The binder covers a patch of a lipoate–protein ligase from an unclassified Candidatus Bathyarchaeota archaeon where strands, helices and a connecting loop meet. Methionine, leucine and valine side chains make much of this surface nonpolar, with serines, glutamates and a histidine alongside. The binder is a nanobody (VHH). Every complex described here is a computed model, and every binding outcome is a prediction drawn from such models.

Target sequence: MIGTSELKAQGGKLIRVECDVHERSNVVMRLIITGDFFLHPEEAIEELEGSLLMLRAEPEILTSHIQSFFAKEYTLVGAKPEDFVNAILNAISDAKAGKQ

Starting nanobody: QVQLQESGGGLVQAGGSLRLSCAASGSISSNNPMGWYRQAPGKEREFVATIGVDGYALYADSVKGRFTISRDNAKNTVYLQMNSLKPEDTAVYYCAVLKAFRGDRGIEPAYWGQGTQVTVSS

In silico complex, binder last:
Amino acid sequence: MIGTSELKAQGGKLIRVECDVHERSNVVMRLIITGDFFLHPEEAIEELEGSLLMLRAEPEILTSHIQSFFAKEYTLVGAKPEDFVNAILNAISDAKAGKQ
Amino acid sequence: QVQLQESGGGLVQAGGSLRLSCAASGSISSNNPMGWYRQAPGKEREFVATIGVDGYALYADSVKGRFTISRDNAKNTVYLQMNSLKPEDTAVYYCAVLKAFRGDRGIEPAYWGQGTQVTVSS
């Protein structure tokens, strides 16, 4: 089940999310985050994407892991951690709505 | 950046058991899925098992019920318990850390260990 989202963060920066949720197991099999926000170090976005793989696609589980990621040291400009939570959960919700 | 060290391979009789271990270093691997792949002589490397950070596991059909993947996040180590081994399980077993890649691909291996030989004699 493929889902997408696009969210304009409080700084005016764009966050796009594409995901694939396995229908039977309800786990995240793919998650790609793009946009014009600045996140450093360069590896941070891939670490965030990777940390969500093979998690159950449940809002509470995903939120907890995203918040834990952003509790580490990083530099984020043009967006807030909660913008990423919202963008990711919107993509997951879109994937689940599309199964109809 | 990420280093993977496999251990636990060897020679075993059919019906026997082995436990493979893979210690990972580097912060990127502590939150990503980890898995095991294998390559038999003359064959392509194939998927064996993967496990997410919360313990959700996937298996190739050929190993379901015989192999169990587990992980210890505190040690950043993944294990493969292999029971009821068959000669067909003979291969070099590779540990991997998986990532999401851009494009149409889903979860794929990004970093590989050196491999450990498993030989199952009849």
């Amino acid at each position: 089940m493929i889902g997408t989202s696009e969210l304009k963060a409080q700084g005016g920066k764009l966050i796009r999310v594409e995901c694939d949720v396995h229908e039977r197991s309800n786990v995240v099999m793919r998650l790609i985050i793009t946009g014009d926000f600045f996140l450093h170090p360069e590896e941070a976005i891939e670490e965030l994407e990777g940390s969500l793989l093979m998690l159950r696609a449940e809002p509470e589980i995903l939120t907890s892991h995203i918040q834990s990621f952003f509790a580490k040291e990083y530099t984020l400009v043009g967006a807030k951690p909660e913008d990423f939570v919202n963008a990711i959960l919107n993509a997951i919700s879109d994937a689940k709505a599309g199964k109809q | 950046q990420v280093q993977l060290q496999e251990s636990g391979g060897g020679l075993v009789q059919a019906g026997g058991s082995l436990r493979l271990s893979c210690a990972a270093s580097g912060s990127i691997s502590s939150n990503n899925p980890m898995g095991w792949y294998r390559q038999a002589p003359g064959k392509e490397r194939e998927f064996v098992a993967t496990i997410g950070v919360d313990g959700y596991a996937l298996y190739a059909d050929s190993v379901k019920g015989r192999f169990t993947i587990s992980r210890d996040n505190a040690k950043n180590t993944v294990y493969l318990q292999m029971n009821s081994l068959k000669p067909e399980d003979t291969a070099v077993y590779y540990c991997a850390v998986l990532k999401a890649f851009r494009g149409d691909r889903g979860i794929e291996p990004a970093y590989w260990g050196q491999g450990t030989q498993v030989t199952v004699s009849s």

Residues are numbered sequentially along each chain, without an antibody numbering scheme. In the starting design, which serves as the first lead, CDR1 lies against target Glu47, Gly50, Ser51, Leu53 and Met54. CDR2 also covers target Met54 and extends to Val27, Leu55 and His65, while CDR3 follows the target strand containing Met29 and Arg30 and forms salt bridges with target Glu46 and Glu49. Each variant is made from the current lead and compared with it.

The first variant carries Gly106Tyr in CDR3, where the glycine only grazes target Met29 and Arg30. Predicted affinity falls sharply. No reliable binding arrangement emerges, so the cause is uncertain, but the loop may need glycine's flexibility or lack room for a ring.

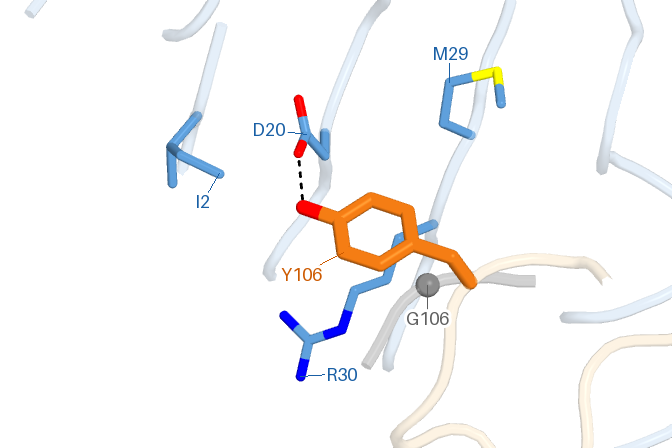
Gly106Tyr is shown with the old side chain in gray, the new one in orange, and target residues, including Met29 and Arg30, in blue. Here and below, any dashes link polar atoms that lie close in one sampled model; the discussion ignores those that don't recur across predictions.

Ala100Ile and Ile107Gly come together in CDR3. Ala100 rests on target Leu53, while Ile107 covers target Met29, Leu53 and Met54 and shares a backbone hydrogen bond with Met29. The pair is predicted to impair binding. Ile100 hardly reaches target Leu53, Gly107 makes no lasting contact, and binder Asp54 and Arg102 lose hydrogen bonds. Uncovering the nonpolar patch is a plausible cause, although either change could contribute.

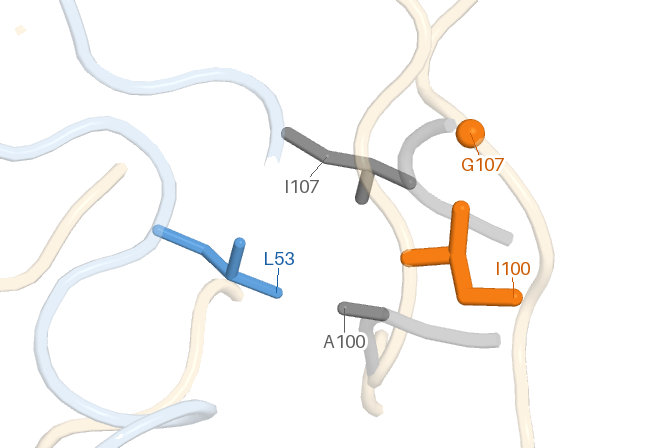
Ala100Ile and Ile107Gly are shown near target Leu53, with the old binder superimposed on the new pose.

Val53Phe enlarges a CDR2 residue that lightly brushes target Ser51, Leu55 and His65. The change is predicted to improve binding, and this variant becomes the current lead. Phe53 lies against target His65, although binder Arg102 loses its hydrogen bond to the target backbone. The ring probably spans a gap that valine is too short to fill.

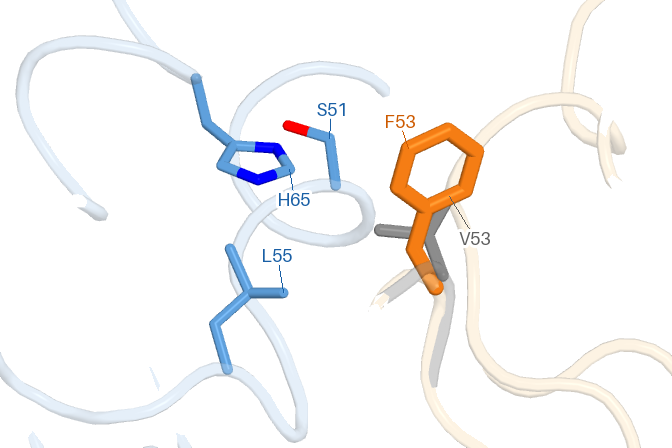
Val53Phe is shown beside target Ser51, Leu55 and His65.

Tyr56Leu replaces a CDR2 ring that contacts target Ser25, Val27 and Met54. Predicted affinity falls. Leucine keeps target Val27 and meets target Arg56, but leaves the other two partners. A branched side chain seems to cover this surface less well than a flat ring.

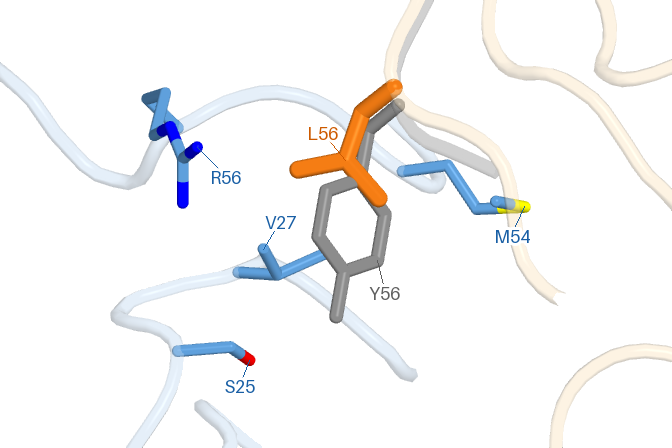
Tyr56Leu is shown with target Ser25, Val27, Met54 and Arg56.

The next variant combines Asp54Ser and Arg102Asn. Asp54 sits against target Leu55 and hydrogen-bonds to target His65, and Arg102 leans on target Ile32. The combination is computed to be unfavorable. Both shorter residues make only glancing contacts, and the nanobody shifts, bringing its Phe101 onto target Val27 and Met29 while its Gly103 loses a backbone hydrogen bond. The effects of the two changes cannot be separated.

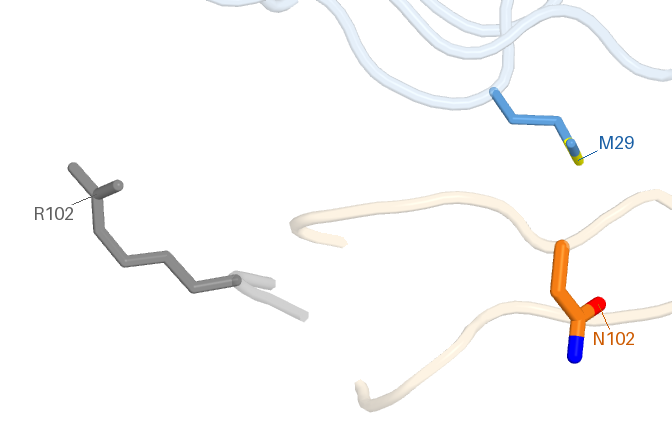
Arg102Asn is shown near target Met29, with the old binder superimposed on the new pose.

Arg102Trp and Gly103Tyr alter neighbors in CDR3, the first touching target Ile32 and the second bonding through its backbone to target Arg30. Together they are predicted to be strongly deleterious. The nanobody shifts, Trp102 settles on target Met29, and Tyr103 finds no stable partner. Although binder Asn31 and Phe53 gain contacts, others are lost, suggesting that the bulkier loop no longer fits along the strand.

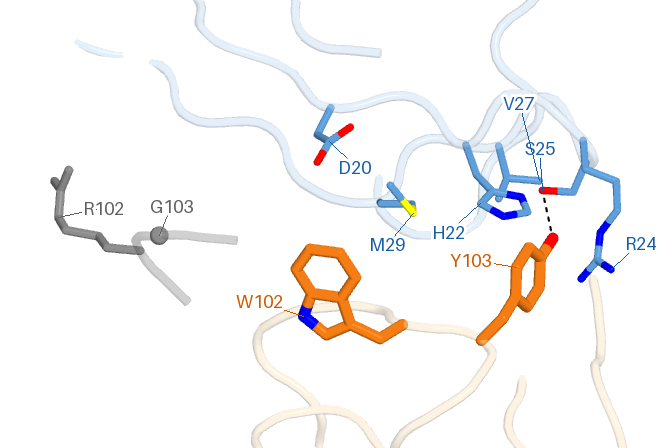
Arg102Trp and Gly103Tyr are shown near target His22, Val27 and Met29, with the old binder superimposed on the new pose.

Lys99Arg is paired with Ile107Met. Lys99 forms a salt bridge with target Glu46, and Ile107 covers target Met29, Leu53 and Met54. Predicted affinity rises, and both changes join Phe53 in the current lead. Met107 keeps the same partners, whereas Arg99 gives up the salt bridge and binder Ala100 slips off target Leu53. These contacts do not explain the gain. Flexible methionine may fit the nonpolar patch more closely, but neither change can be credited alone.

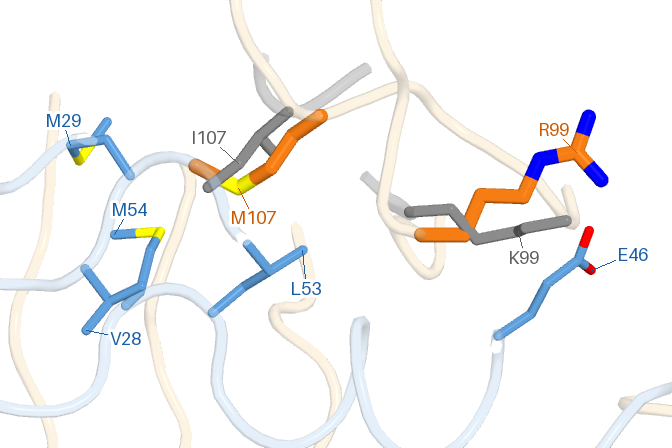
Lys99Arg and Ile107Met are shown with target Met29, Glu46, Leu53 and Met54.

Gly52Glu adds a charged side chain to CDR2 where glycine just reaches target Met54. The change is predicted to impair binding severely, and the nanobody cannot be placed with confidence. A likely explanation is that glutamate crowds the interface and forces a charge against nonpolar surface.

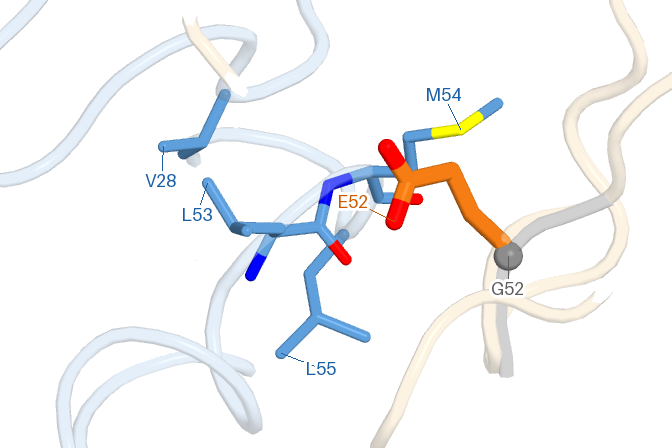
Gly52Glu is overlaid on the lead's pose near target Leu53, Met54 and Leu55.

Phe53Ser and Tyr56Asp replace the rings that rest on target His65 and Val27, respectively. Predicted affinity drops steeply. Modeling yields no dependable complex from which to read new contacts. Small polar residues presumably cannot supply the packing of the rings, though the share of each change is unknown.

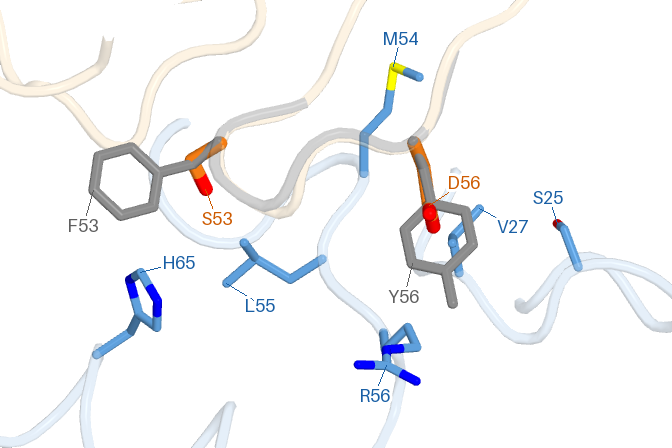
Phe53Ser and Tyr56Asp are overlaid on the lead's pose near target Val27, Met54 and His65.

Asp54Ile puts a nonpolar residue where aspartate contacts target Leu55. It is predicted to be deleterious. Ile54 touches target Leu55 and Arg56, but the neighboring binder Phe53 comes away from target His65. The added contact may therefore cost a more useful one next door.

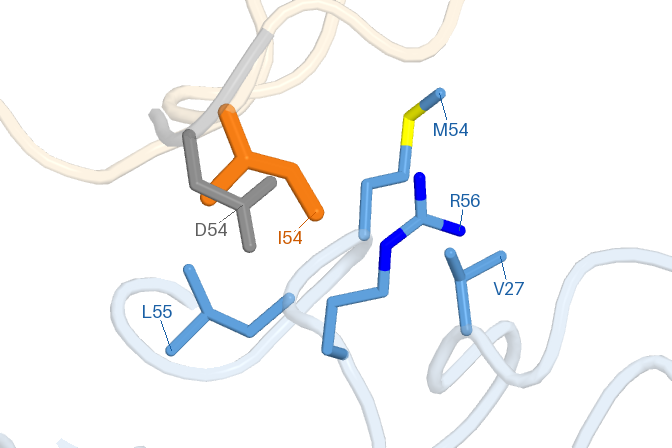
Asp54Ile is shown with target Val27, Met54, Leu55 and Arg56.

Pro33Val in CDR1 accompanies Phe101Asn in CDR3. Pro33 sits on target Leu53 and Met54, while Phe101 skims target Arg30 and Ile32. The variant is computed to be highly unfavorable. Val33 retains the proline's partners and Asn101 has no persistent contact, while binder Asn32, Phe53 and Met107 each lose some packing. Proline's rigidity may help seat the surrounding loops, but the second change could also be responsible.

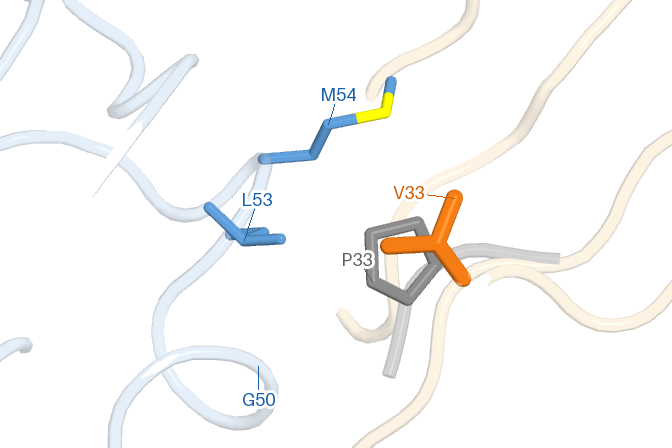
Pro33Val is shown with target Gly50, Leu53 and Met54.

Tyr56Lys and Leu58Tyr both lie in CDR2, where Tyr56 meets target Val27 and Leu58 lies against target Met29 and Met54. Predicted affinity falls by a wide margin, and no convincing pose is found. A charge beside the valine, an oversized ring against the methionines, or both could be at fault.

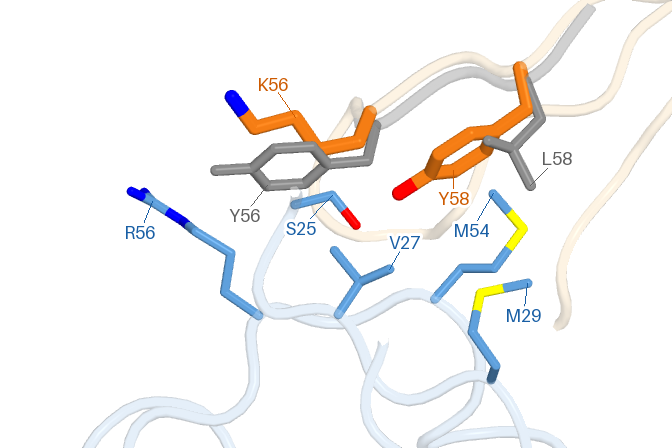
Tyr56Lys and Leu58Tyr are overlaid on the lead's pose near target Val27, Met29 and Met54.

Tyr56Phe removes the hydroxyl from the ring that contacts target Val27. The change is predicted to be neutral and is not carried forward. Phe56 lies against target Ser25, Val27 and Met54. Set beside the leucine variant, this suggests that the aromatic ring does the work and the hydroxyl is dispensable.

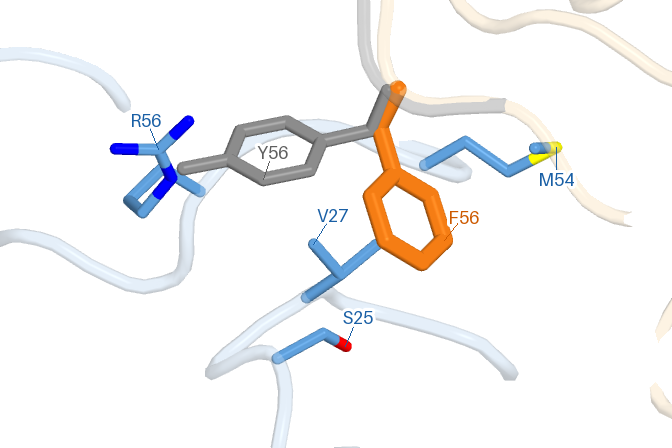
Tyr56Phe is shown with target Ser25, Val27, Met54 and Arg56.

Asn32Ile alters a CDR1 residue that rests on target Gly50 and hydrogen-bonds to the backbone of target Ser51. It is predicted to impair binding greatly. Isoleucine still touches the glycine, but the hydrogen bond is gone. A hydrocarbon side chain cannot satisfy a polar backbone group, which probably accounts for the loss.

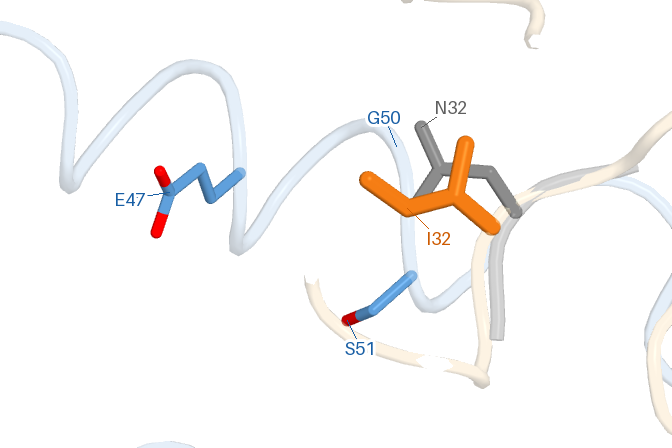
Asn32Ile is shown with target Glu47, Gly50 and Ser51.

Arg102Trp now appears alone. The arginine contacts target Ile32 and bonds through its backbone to target Arg30. Predicted affinity is essentially unchanged, and the current lead stands. Trp102 loses the side-chain packing but keeps the backbone bond, which does not require arginine. This points to Gly103Tyr, or the combination, as the problem in the earlier pair, although the lead has changed since then.

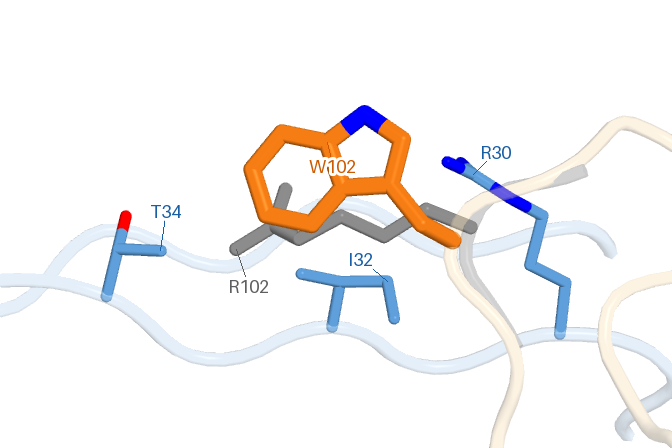
Arg102Trp is shown with target Arg30, Ile32 and Thr34.

Phe101Trp and Arg105Leu change two CDR3 residues, the first in faint contact with target Arg30 and Ile32 and the second with target Met29. The pair is computed to be neutral and is not kept. Both replacements remain just as loosely engaged, so the extra nonpolar surface apparently has little to settle against.

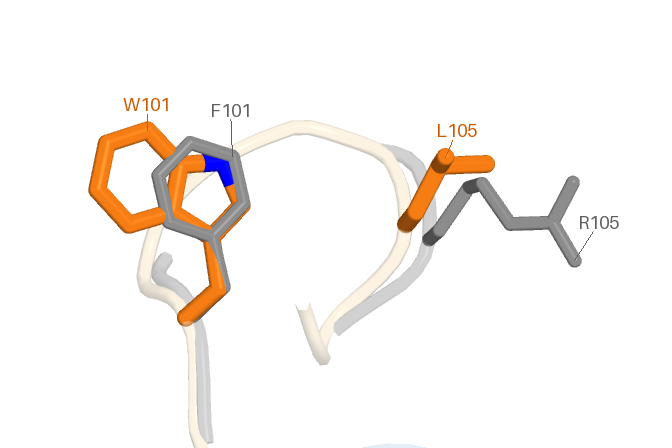
Phe101Trp and Arg105Leu are shown, with no target residue near enough to draw.

Tyr56Arg is combined with Gly103Asn. Tyr56 rests on target Val27, and in the current lead Gly103 only brushes target Arg30. The variant is predicted to be strongly deleterious. The new arginine lies against the target's own Arg56, and Asn103 holds no steady contact, although binder Ala100 regains target Leu53. Repulsion between the positive charges is a likely factor, and losing glycine may also strain CDR3.

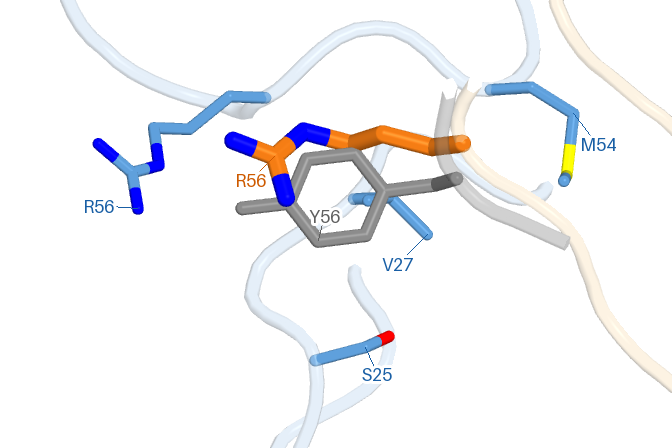
Tyr56Arg is shown with target Ser25, Val27, Met54 and Arg56.

Phe53Gln and Asp54Tyr replace the residues lying against target His65 and Leu55, respectively. Predicted affinity falls markedly. Gln53 scarcely touches the target, while Tyr54 contacts both of those target residues and hydrogen-bonds to the histidine. A ring at binder position 54 may be no substitute for one at 53, though losing the aspartate could also matter.

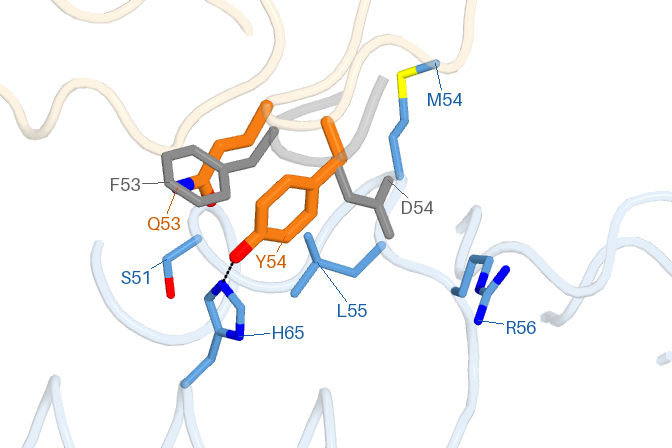
Phe53Gln and Asp54Tyr are shown with target Ser51, Leu55 and His65.

Asn31Tyr is paired with Met107Ile, which restores the starting residue. Asn31 touches target Ser51, and Met107 covers target Met29, Leu53 and Met54. The result is computed to be very unfavorable. Yet Tyr31 adds contact with target His65, Ile107 keeps the same partners, and binder Asp54 gains a salt bridge to target Arg56. The contacts do not account for the outcome, and neither change can be singled out.

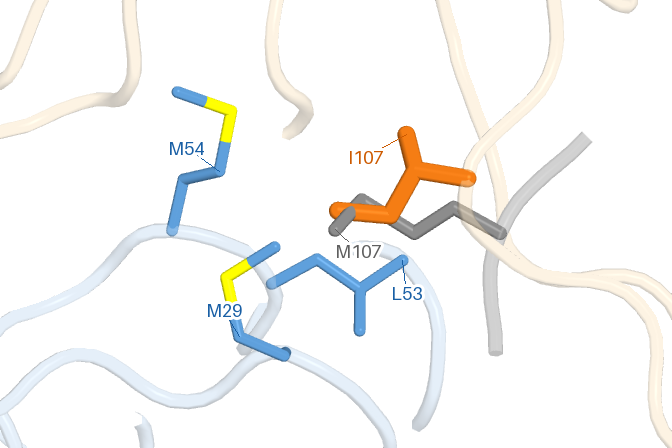
Met107Ile is shown with target Met29, Leu53 and Met54.

The best design overall carries Val53Phe, Lys99Arg and Ile107Met. It is predicted to bind far better than the starting nanobody, and its interface is modeled with moderate confidence.

Final nanobody: QVQLQESGGGLVQAGGSLRLSCAASGSISSNNPMGWYRQAPGKEREFVATIGFDGYALYADSVKGRFTISRDNAKNTVYLQMNSLKPEDTAVYYCAVLRAFRGDRGMEPAYWGQGTQVTVSS

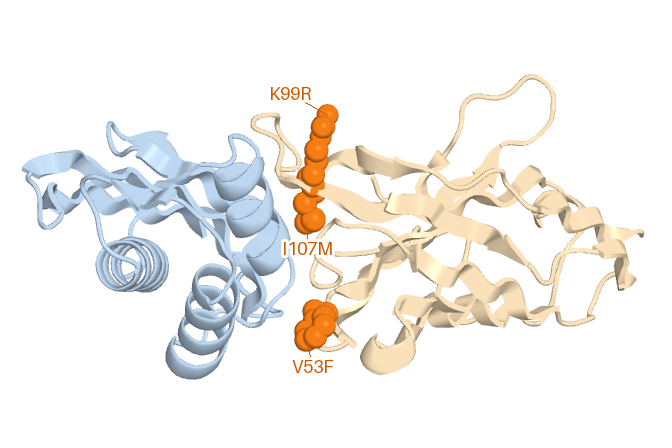
The final complex is shown with the target in pale blue, the binder in pale orange, and the side chains that differ from the start as orange spheres.

For this target, the predictions favor nonpolar cover over Met29, Leu53 and Met54, supplied by binder Pro33, Leu58 and Met107, although the support for methionine comes only from paired changes. They also favor two aromatic rings in CDR2: phenylalanine at position 53 against target His65, and tyrosine or phenylalanine at 56 against target Val27. Polar residues have their place too, with binder Asn32 bonding to the backbone of target Ser51 and binder Asp54 preferred to isoleucine beside target Leu55. Binder positions 101, 102 and 105 can accept large nonpolar residues, but with no predicted gain.

The predictions argue for keeping the binder's glycines at 52 and 106, and probably 103. They argue against a charge at binder position 56, stripping the side chain from 107, and trading a polar contact for a nonpolar one merely to cover more surface.